An arginine, perched on a loop between a proline and a glycine, is the most distinctive residue of this site. It belongs to our target, a SnoaL-like domain-containing protein from Actinoplanes, and our binder was an 85-residue helical minibinder. All the structures and binding outcomes here were computed by a prediction model, and none was measured in an assay.

The target sequence: MNGELAVVEEWLTAINSGDGARVESLSHEEVEIVGPRGRGRAPRAILSEWLGRSGFSSDPVRWFCGGDGRVVVEQQARWTDPATGAAQDSFRIGSFFRVTGGRVAAYERFDAGVAAALTAAGLDPERDEATR

The starting binder: MSEEEKKAEELLKEFIEEAEEKGENLADVAYKYMIELLKEEGVEELKDEVKEIFYGKYDPFGNSRKTVKELIKEVLELIEELKNQ

Predicted complex (target, then binder):
């Protein structure tokens, strides 16, 4: 159980430290990135490329786990301007991860919040909350 | 704050609630609404431009609530500009 949570925790820590190589090593060679027009499998290098331009970071707040590789994390997200370092935006989001073989296979961010992520994952916030 | 910005902020609140209920991406919820709005306003010729506004400028997983609000505002401004020609 804690293996999938540990993978996602390390993945998010790597995002926060700007460590694109570590993000890639914790991801499948191809990952499913879910979005409206960029949906589908992409090489994991897309994650480090995104990290280099995004200014995104986050602090996990609550964790949810289905026991079958589904992990949802509620996070306080922050964006900074990558050119200047100036703070840009901050709010609560949810993220839905699918972990297989000890690596992130799929990732979708729900900027509306964790309720959207839990609904997408089919997880129950009262039953499936995990301790980290 | 402009009238379009006020409306975008009001719509964003509704879109957040819908996205939470349906488990959908916020930008997707907003986009679907904007496409329906083009029909209601009789300006469906704007479909491709609205798609470009939502998905041609931004990384699919880089959208934030602030970014989605600005996309909504931009579409509302585009609709108003076309109707005033």
């Amino acid at each position: 159980m804690n293996g999938e949570l540990a993978v996602v925790e390390e993945w998010l820590t790597a995002i926060n430290s700007g460590d694109g190589a570590r993000v890639e090593s914790l991801s499948h060679e191809e990952v499913e990135i879910v979005g409206p027009r960029g949906r589908g499998r992409a090489p994991r290098a897309i994650l480090s490329e995104w990290l280099g331009r995004s200014g995104f970071s986050s602090d996990p707040v609550r964790w949810f786990c289905g026991g079958d590789g589904r992990v949802v994390v509620e996070q306080q997200a922050r964006w900074t301007d990558p050119a200047t370092g100036a703070a840009q935006d901050s709010f609560r989001i949810g993220s839905f991860f699918r972990v297989t073989g000890g690596r992130v296979a799929a990732y979708e961010r729900f900027d509306a919040g964790v309720a959207a992520a839990l609904t997408a994952a089919g997880l129950d916030p009262e039953r499936d909350e995990a301790t980290r | 704050m402009s009238e379009e910005e006020k409306k975008a902020e009001e719509l964003l609140k509704e879109f957040i609630e819908e996205a939470e209920e349906k488990g959908e991406n916020l930008a997707d919820v907003a986009y679907k609404y904007m496409i329906e709005l083009l029909k209601e306003e009789g300006v469906e010729e704007l479909k491709d431009e609205v798609k470009e506004i939502f998905y041609g400028k931004y990384d699919p997983f880089g959208n934030s609530r602030k970014t989605v609000k600005e996309l909504i505002k931009e579409v509302l401004e585009l609709i108003e500009e076309l109707k005033n020609q």

That arginine is the target's R37. Each variant changed the binder and was compared with the incumbent, the best design up to that point.

## Position 67

We began with T to V at position 67, in the binder's fourth helix, where the threonine had no lasting contact with the target. The change was predicted to boost binding greatly, and the variant became the incumbent. V67 packed against target R37, and binder Y58 gained a backbone hydrogen bond to target W50. Replacing a hydroxyl with a methyl probably gave the arginine's hydrocarbon stem a better surface to lie on.

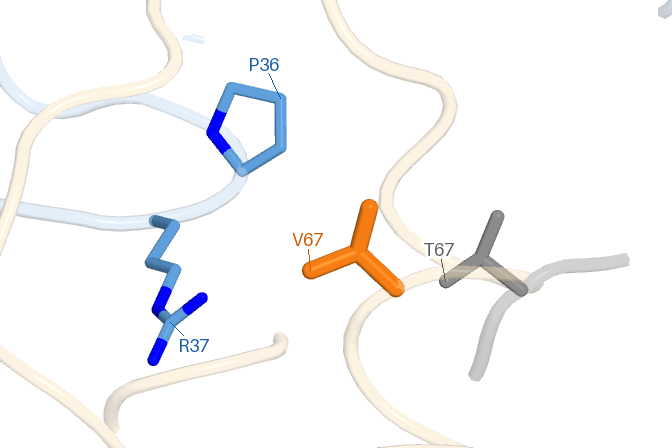
T to V at position 67 near target P36 and R37, with the old side chain in gray, the new one in orange and target residues in blue. Dashes in these pictures mark polar contacts in a single prediction; only those that persist from model to model count as bonds in the text.

## Position 52

Next came E to L at position 52, in the third helix, where the glutamate only grazed target R37. This was predicted to be harmless but no help, so the incumbent stayed. Leucine made the same faint contact, suggesting that the negative charge had contributed little.

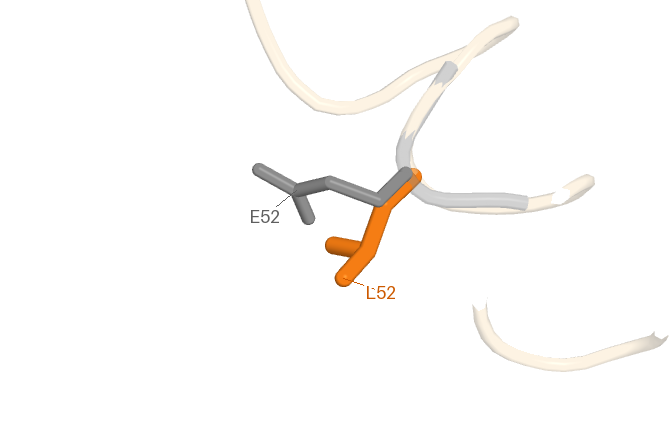
E to L at position 52, with no target residue near enough to draw.

## Positions 27 and 63

This variant combined A to G at position 27 with N to T at position 63. The alanine, in the second helix, brushed target P36, while the loop asparagine lay against target W79 and F91 and hydrogen-bonded to D89. The pair was predicted to be very harmful and was dropped. The model could not place the binder reliably. Glycine may have loosened the helix, or threonine may have missed D89, but we cannot separate the two.

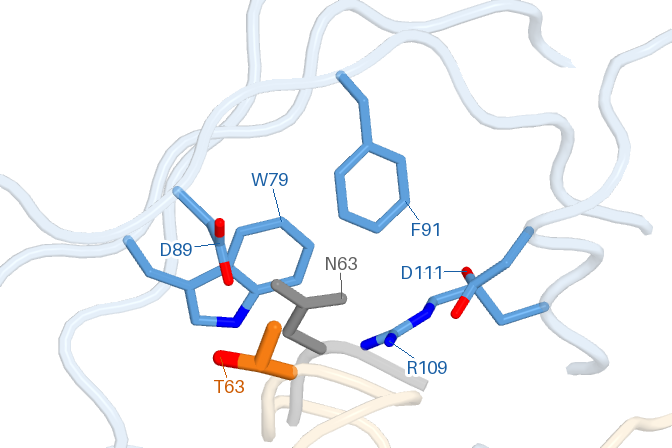
N to T at position 63, with target W79, D89, F91, R109 and D111.

## Positions 58 and 65

Here we had Y to P at position 58 and R to L at position 65. The loop tyrosine covered target G38, R39, G40, A42 and I46, with a backbone hydrogen bond to W50. The arginine, in the fourth helix, rested on target F91 and bonded to the backbone of D111.

Together they were predicted to boost binding, and both were carried forward. P58 kept the contacts with I46 and W50, and L65 kept only F91. Binder P60 gained packing on target I33, and binder K57 no longer sat close to the like charge of target R37. Proline may have stiffened the loop, and leucine suits an aromatic neighbor, but neither can claim the credit alone.

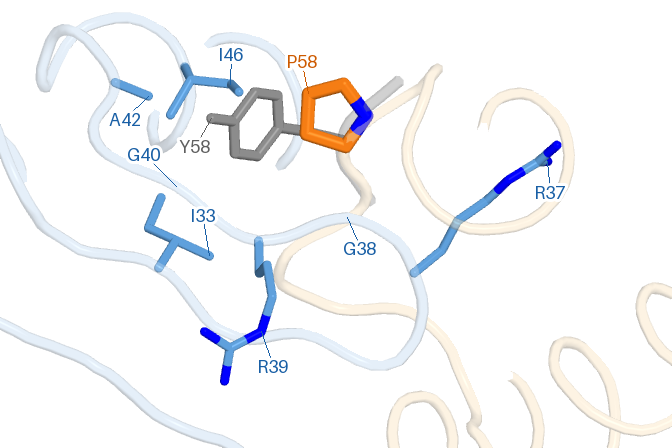
Y to P at position 58, with target I33, R37 through G40, A42 and I46.

## Position 52 again

Then came E to G at position 52, whose glutamate still just skimmed target R37. Glycine was predicted to diminish binding and was not kept. The faint contact remained, and binder P58 even gained packing on target G38. Since leucine had been tolerated, the likely cost was glycine's tendency to weaken a helix.

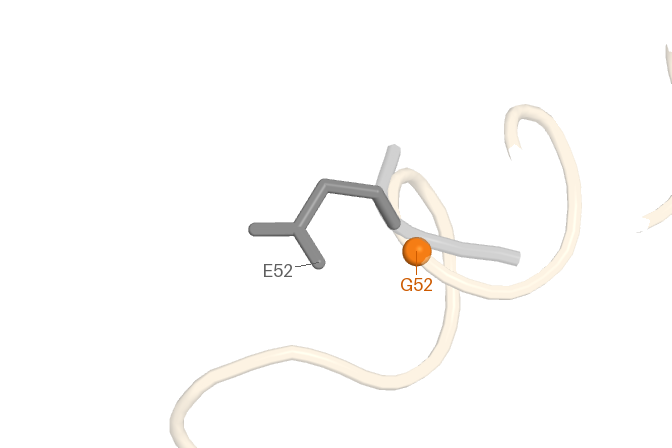
E to G at position 52, with no target residue within drawing range.

## Position 54

The next change was F to Y at position 54, in the third helix, where the residue's backbone hydrogen-bonded to that of target G38. It was predicted to diminish binding sharply, and the incumbent held. The backbone bond survived, but binder V67 lost its packing on target P36. That modest difference does not readily explain so large a drop.

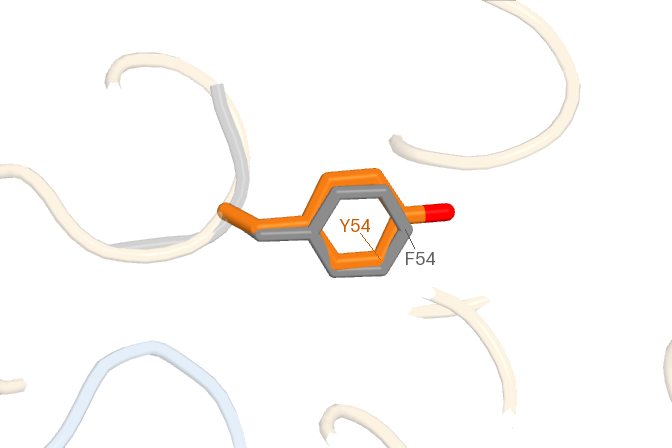
F to Y at position 54, with no target residue close enough to show.

## Position 55

Next door was Y to A at position 55, where the ring lay on target G38 and R39. This variant was predicted to be harmful and was set aside. A55 made a backbone hydrogen bond to target R37, and binder P58 picked up R39. Presumably neither replaced a broad ring covering the flat, glycine-rich surface.

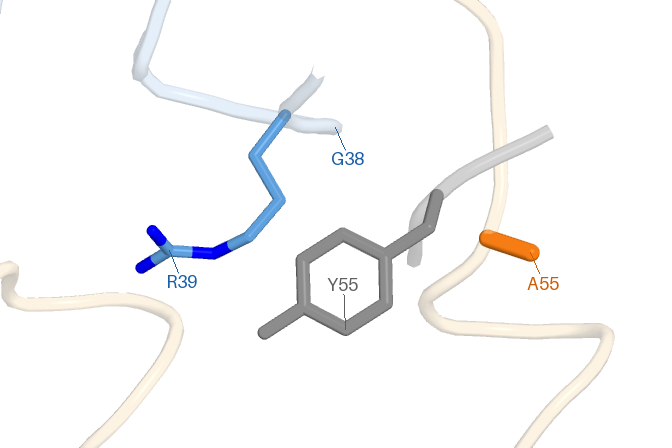
Y to A at position 55, with target G38 and R39.

## Position 16

In the first helix we had I to R at position 16, where isoleucine lightly touched target A112. The arginine was predicted to be very harmful and was discarded. It found no stable partner, and binder N63 traded packing on target F91 for D89. A long, charged side chain may have disturbed the binder's own packing.

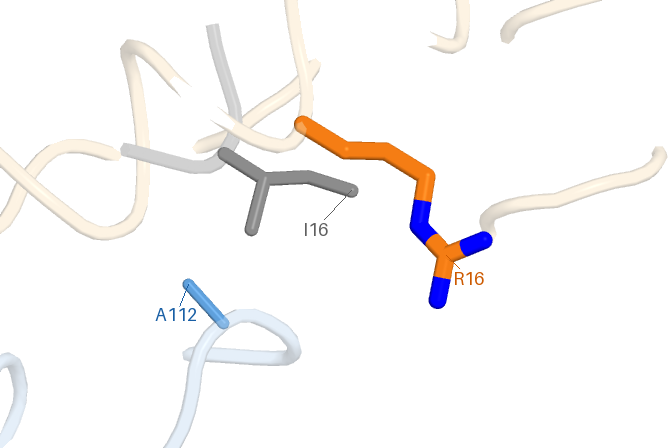
I to R at position 16, with target A112.

## Positions 59 and 61

This variant paired D to V at position 59 with F to Y at position 61, both in the loop. The aspartate shared a backbone hydrogen bond with target R37. The phenylalanine sat among target W11, I15, L47, W50, L51, F56 and Y107, with its backbone bonded to W79.

The pair was predicted to diminish binding severely, and neither change was kept. No dependable pose emerged. A hydroxyl may be unwelcome in that greasy pocket, or branched valine may have strained the loop.

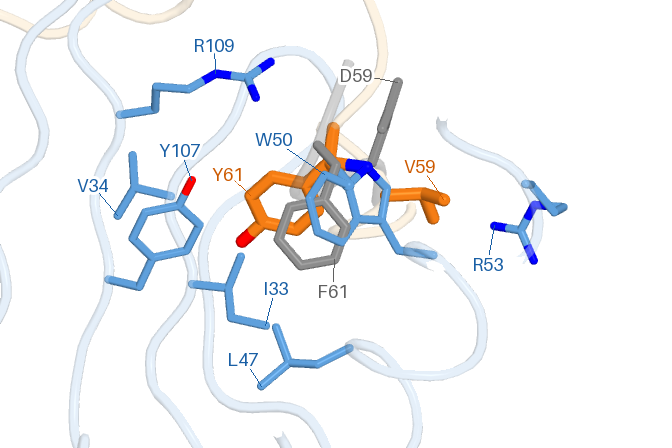
F to Y at position 61 and D to V at position 59, with target I33, V34, L47, W50, R53, Y107 and R109.

## Position 71

With L to I at position 71, we reached a leucine in the fourth helix that packed on target R37. Isoleucine was predicted to be harmful, so leucine stayed. The contact persisted, which leaves the cause unclear, though branching nearer the backbone may have suited the helix less well.

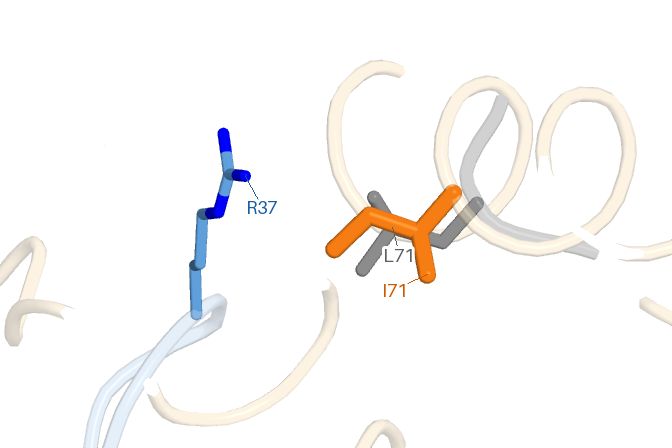
L to I at position 71, with target R37.

## Positions 23 and 25

In an earlier loop, G to D at position 23 came with N to D at position 25. The glycine skirted target F110, A116, T119 and A120. The asparagine packed on target V34 and hydrogen-bonded to the backbones of G35 and R109.

This variant was predicted to be strongly harmful and was dropped. D23 merely brushed target A112, and D25 bonded instead to the backbones of D111 and A112. Binder D28 lost its salt bridge to target R39, and binder F54 and Y55 lost their contacts with G38 and R39, respectively. Aspartate lacks asparagine's side-chain hydrogen-bond donor, which may have prompted the shift, but crowding at position 23 could also have done so.

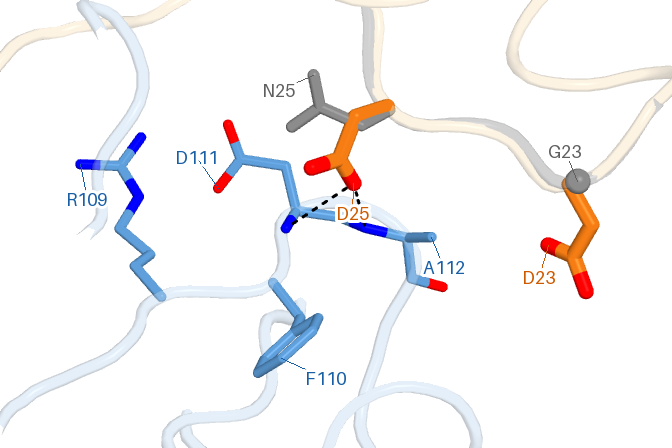
N to D at position 25 and G to D at position 23, with the old binder laid onto the new pose beside target R109 through A112.

## Position 59 alone

Then we had D to L at position 59, the aspartate whose backbone bonded to target R37. A large loss followed: leucine was predicted to diminish binding and was not kept. It retained that bond and packed on target W50, but binder P58 lost its hydrogen bond to W50, and binder V67 came off R37. The aspartate may have helped shape the loop, which would also fit the earlier valine variant.

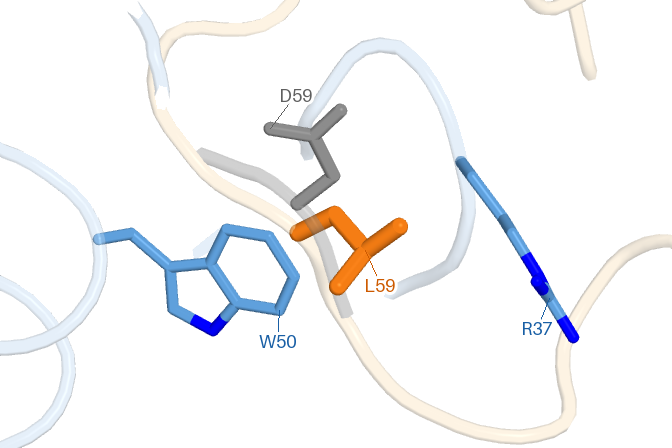
D to L at position 59, with target R37 and W50.

## Position 63 alone

The change N to I at position 63 replaced the asparagine that lay on target W79 and F91 and bonded to D89. It was predicted to be very harmful, and the incumbent remained. Isoleucine touched the same residues but could not make the hydrogen bond, and binder P58 lost target I46. Pressing a hydrocarbon against a carboxylate was probably costly.

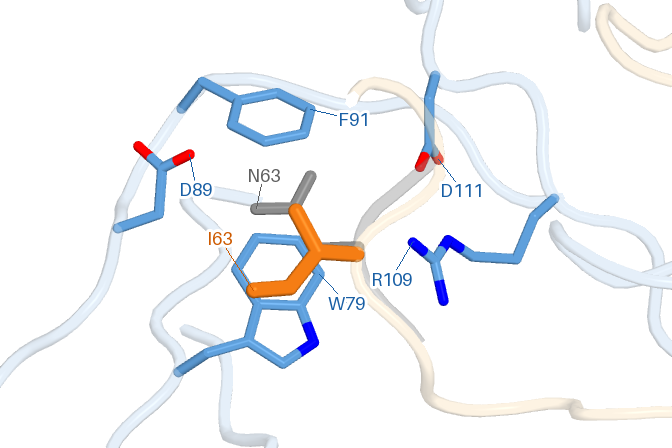
N to I at position 63, with target W79, D89, F91, R109 and D111.

## Position 57

Next was a charge reversal, K to E at position 57, where the loop lysine had marginal contact with target R37. Glutamate was predicted to diminish binding greatly and was discarded. It formed a salt bridge with target R53 and both packed on and hydrogen-bonded to W50. Yet binder F54, Y55 and P58 lost contacts with target G38, R39 and I46, respectively. The new partners seem to have pulled the loop out of position.

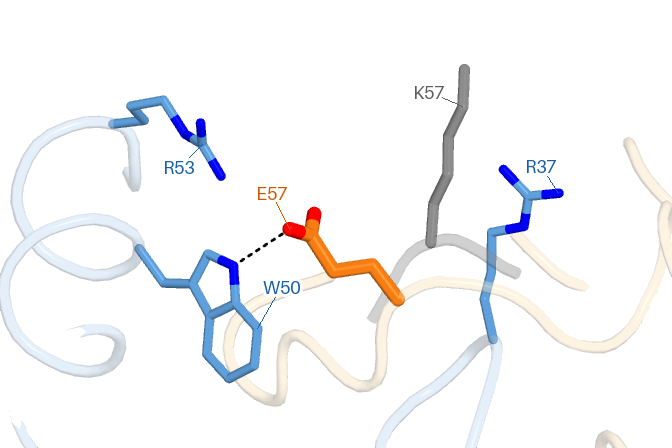
K to E at position 57, with target R37, W50 and R53.

## Position 64

In the fourth helix came S to G at position 64. The serine packed on target P36 and D111 and hydrogen-bonded to D111 through both backbone and side chain. The change was predicted to be helpful, and this variant became the incumbent. Glycine gave up those bonds and only grazed target P36, W79, F91, R109 and D111. The contacts do not explain the gain, though glycine may have relieved crowding where the loop enters the helix.

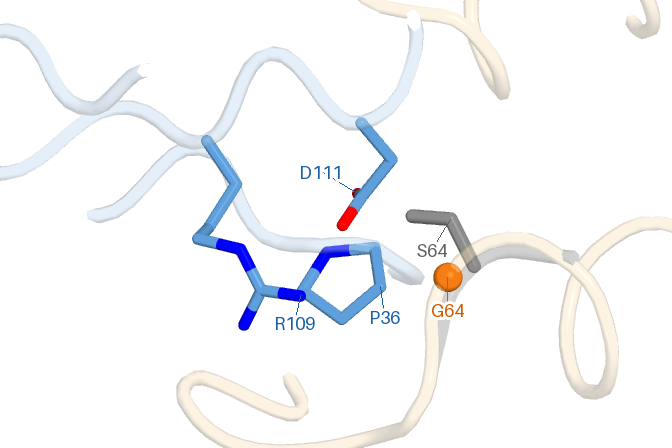
S to G at position 64, with target P36, R109 and D111.

## Position 61 alone

With F to I at position 61, we returned to the ring in the target's hydrophobic pocket, whose backbone now bonded to target S54 and W79. Isoleucine was predicted to be highly harmful and was dropped. It packed on target W50, L51, S54 and F56 but no longer reached W11, I15, L47 or Y107, and binder N63 lost target F91. The shorter side chain probably left the pocket underfilled.

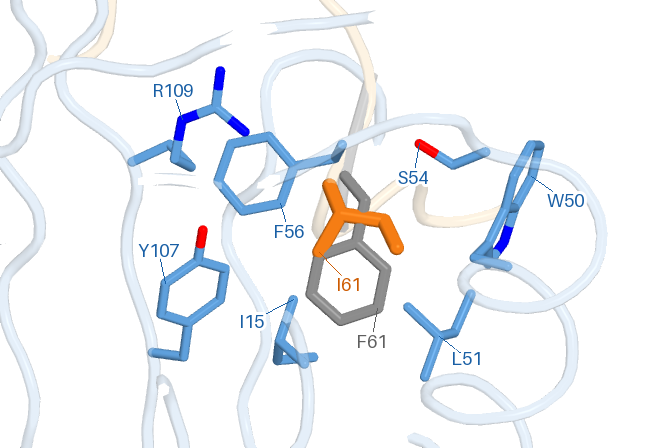
F to I at position 61, with target I15, W50, L51, S54, F56, Y107 and R109.

## Position 27 alone

Then came A to V at position 27, where alanine just reached target P36. Valine was predicted to be harmless, with no gain, and was not adopted. It packed on P36, while binder N25 exchanged its bond to target G35 for one to R39 and gained packing on F110. These shifts apparently balanced out.

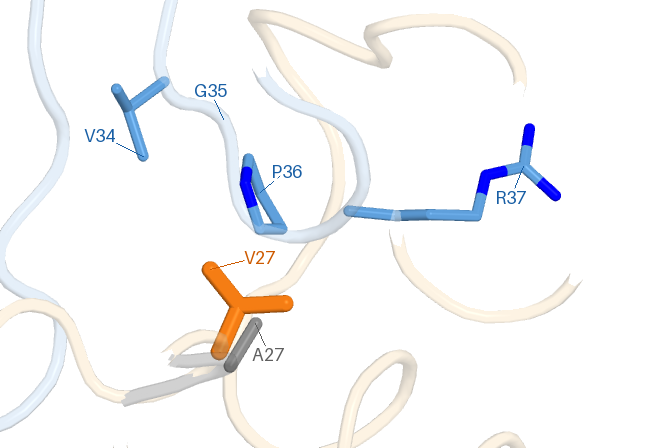
A to V at position 27, with target V34 through R37.

## Position 54 again

F to Y at position 54 came up again, now alongside G64, with the phenylalanine's backbone still bonded to target G38. This time it was predicted to be harmless, though it did not displace the incumbent. The bond remained, and nothing else was lost. The earlier penalty may have depended on S64, or reflected variability in the prediction.

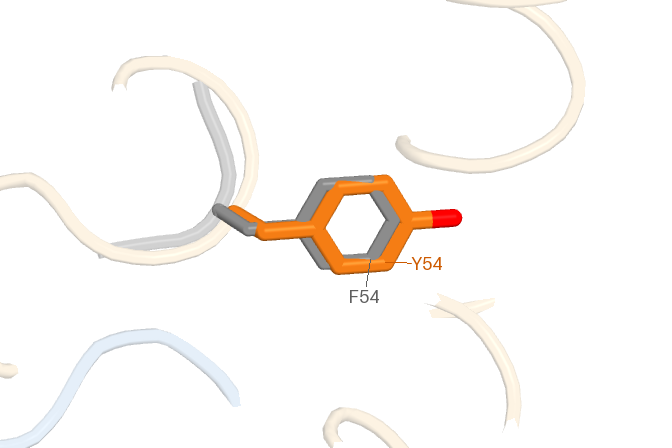
F to Y at position 54, with no target residue near enough to appear.

## Positions 20 and 53

This variant joined E to D at position 20 with I to L at position 53. The glutamate, in the first helix, brushed target A112 and A116, and the isoleucine, in the third, made a backbone hydrogen bond to target R37. The pair was predicted to leave binding about the same and was not kept. D20 stayed peripheral, also grazing target A115, and L53 kept the bond. Both conservative changes presumably spared what mattered.

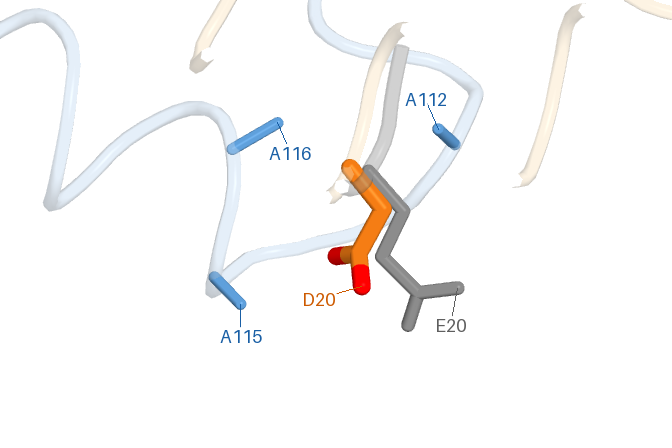
E to D at position 20, with target A112, A115 and A116.

## What the target wants

The best design carried P58, G64, L65 and V67. It had a confidently modelled interface and was predicted to bind far better than the start.

The final binder: MSEEEKKAEELLKEFIEEAEEKGENLADVAYKYMIELLKEEGVEELKDEVKEIFYGKPDPFGNGLKVVKELIKEVLELIEELKNQ

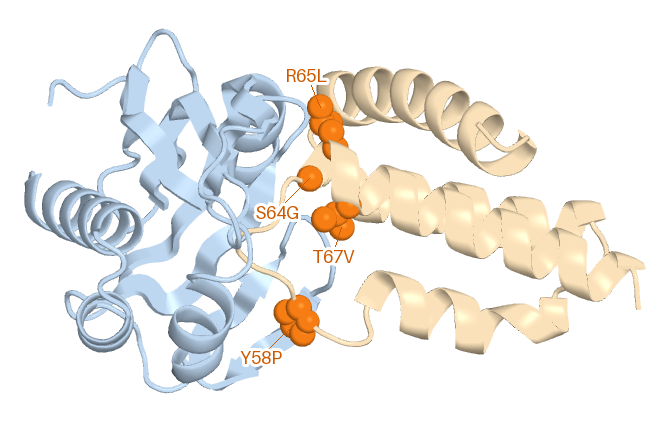
The whole final complex, with the target in pale blue, the binder in pale orange and side chains that differ from the start as orange spheres.

The predictions favor a binder loop that sinks F61 into the hydrophobic pocket around target W50, with P60 packed alongside. In that loop they favor D59 and a polar N63 that can bond to target D89, followed by a tiny G64. P58 and L65 were favored as a pair.

Around the target's arginine loop, they favor nonpolar V67 and L71 against R37, an aromatic Y55 over G38 and R39, and backbone hydrogen bonds from binder positions 53, 54 and 59. Binder N25 and D28 added polar links to the target's backbone and R39, while I16 rested on target A112.

The predictions argue against a smaller side chain at binder position 61, hydrophobic replacements at 59 or 63, glycine at 52, arginine at 16, glutamate at 57, isoleucine at 71, and paired aspartates at 23 and 25. Above all, they favor preserving the loop's fit, since even a new salt bridge did not make up for disturbing it.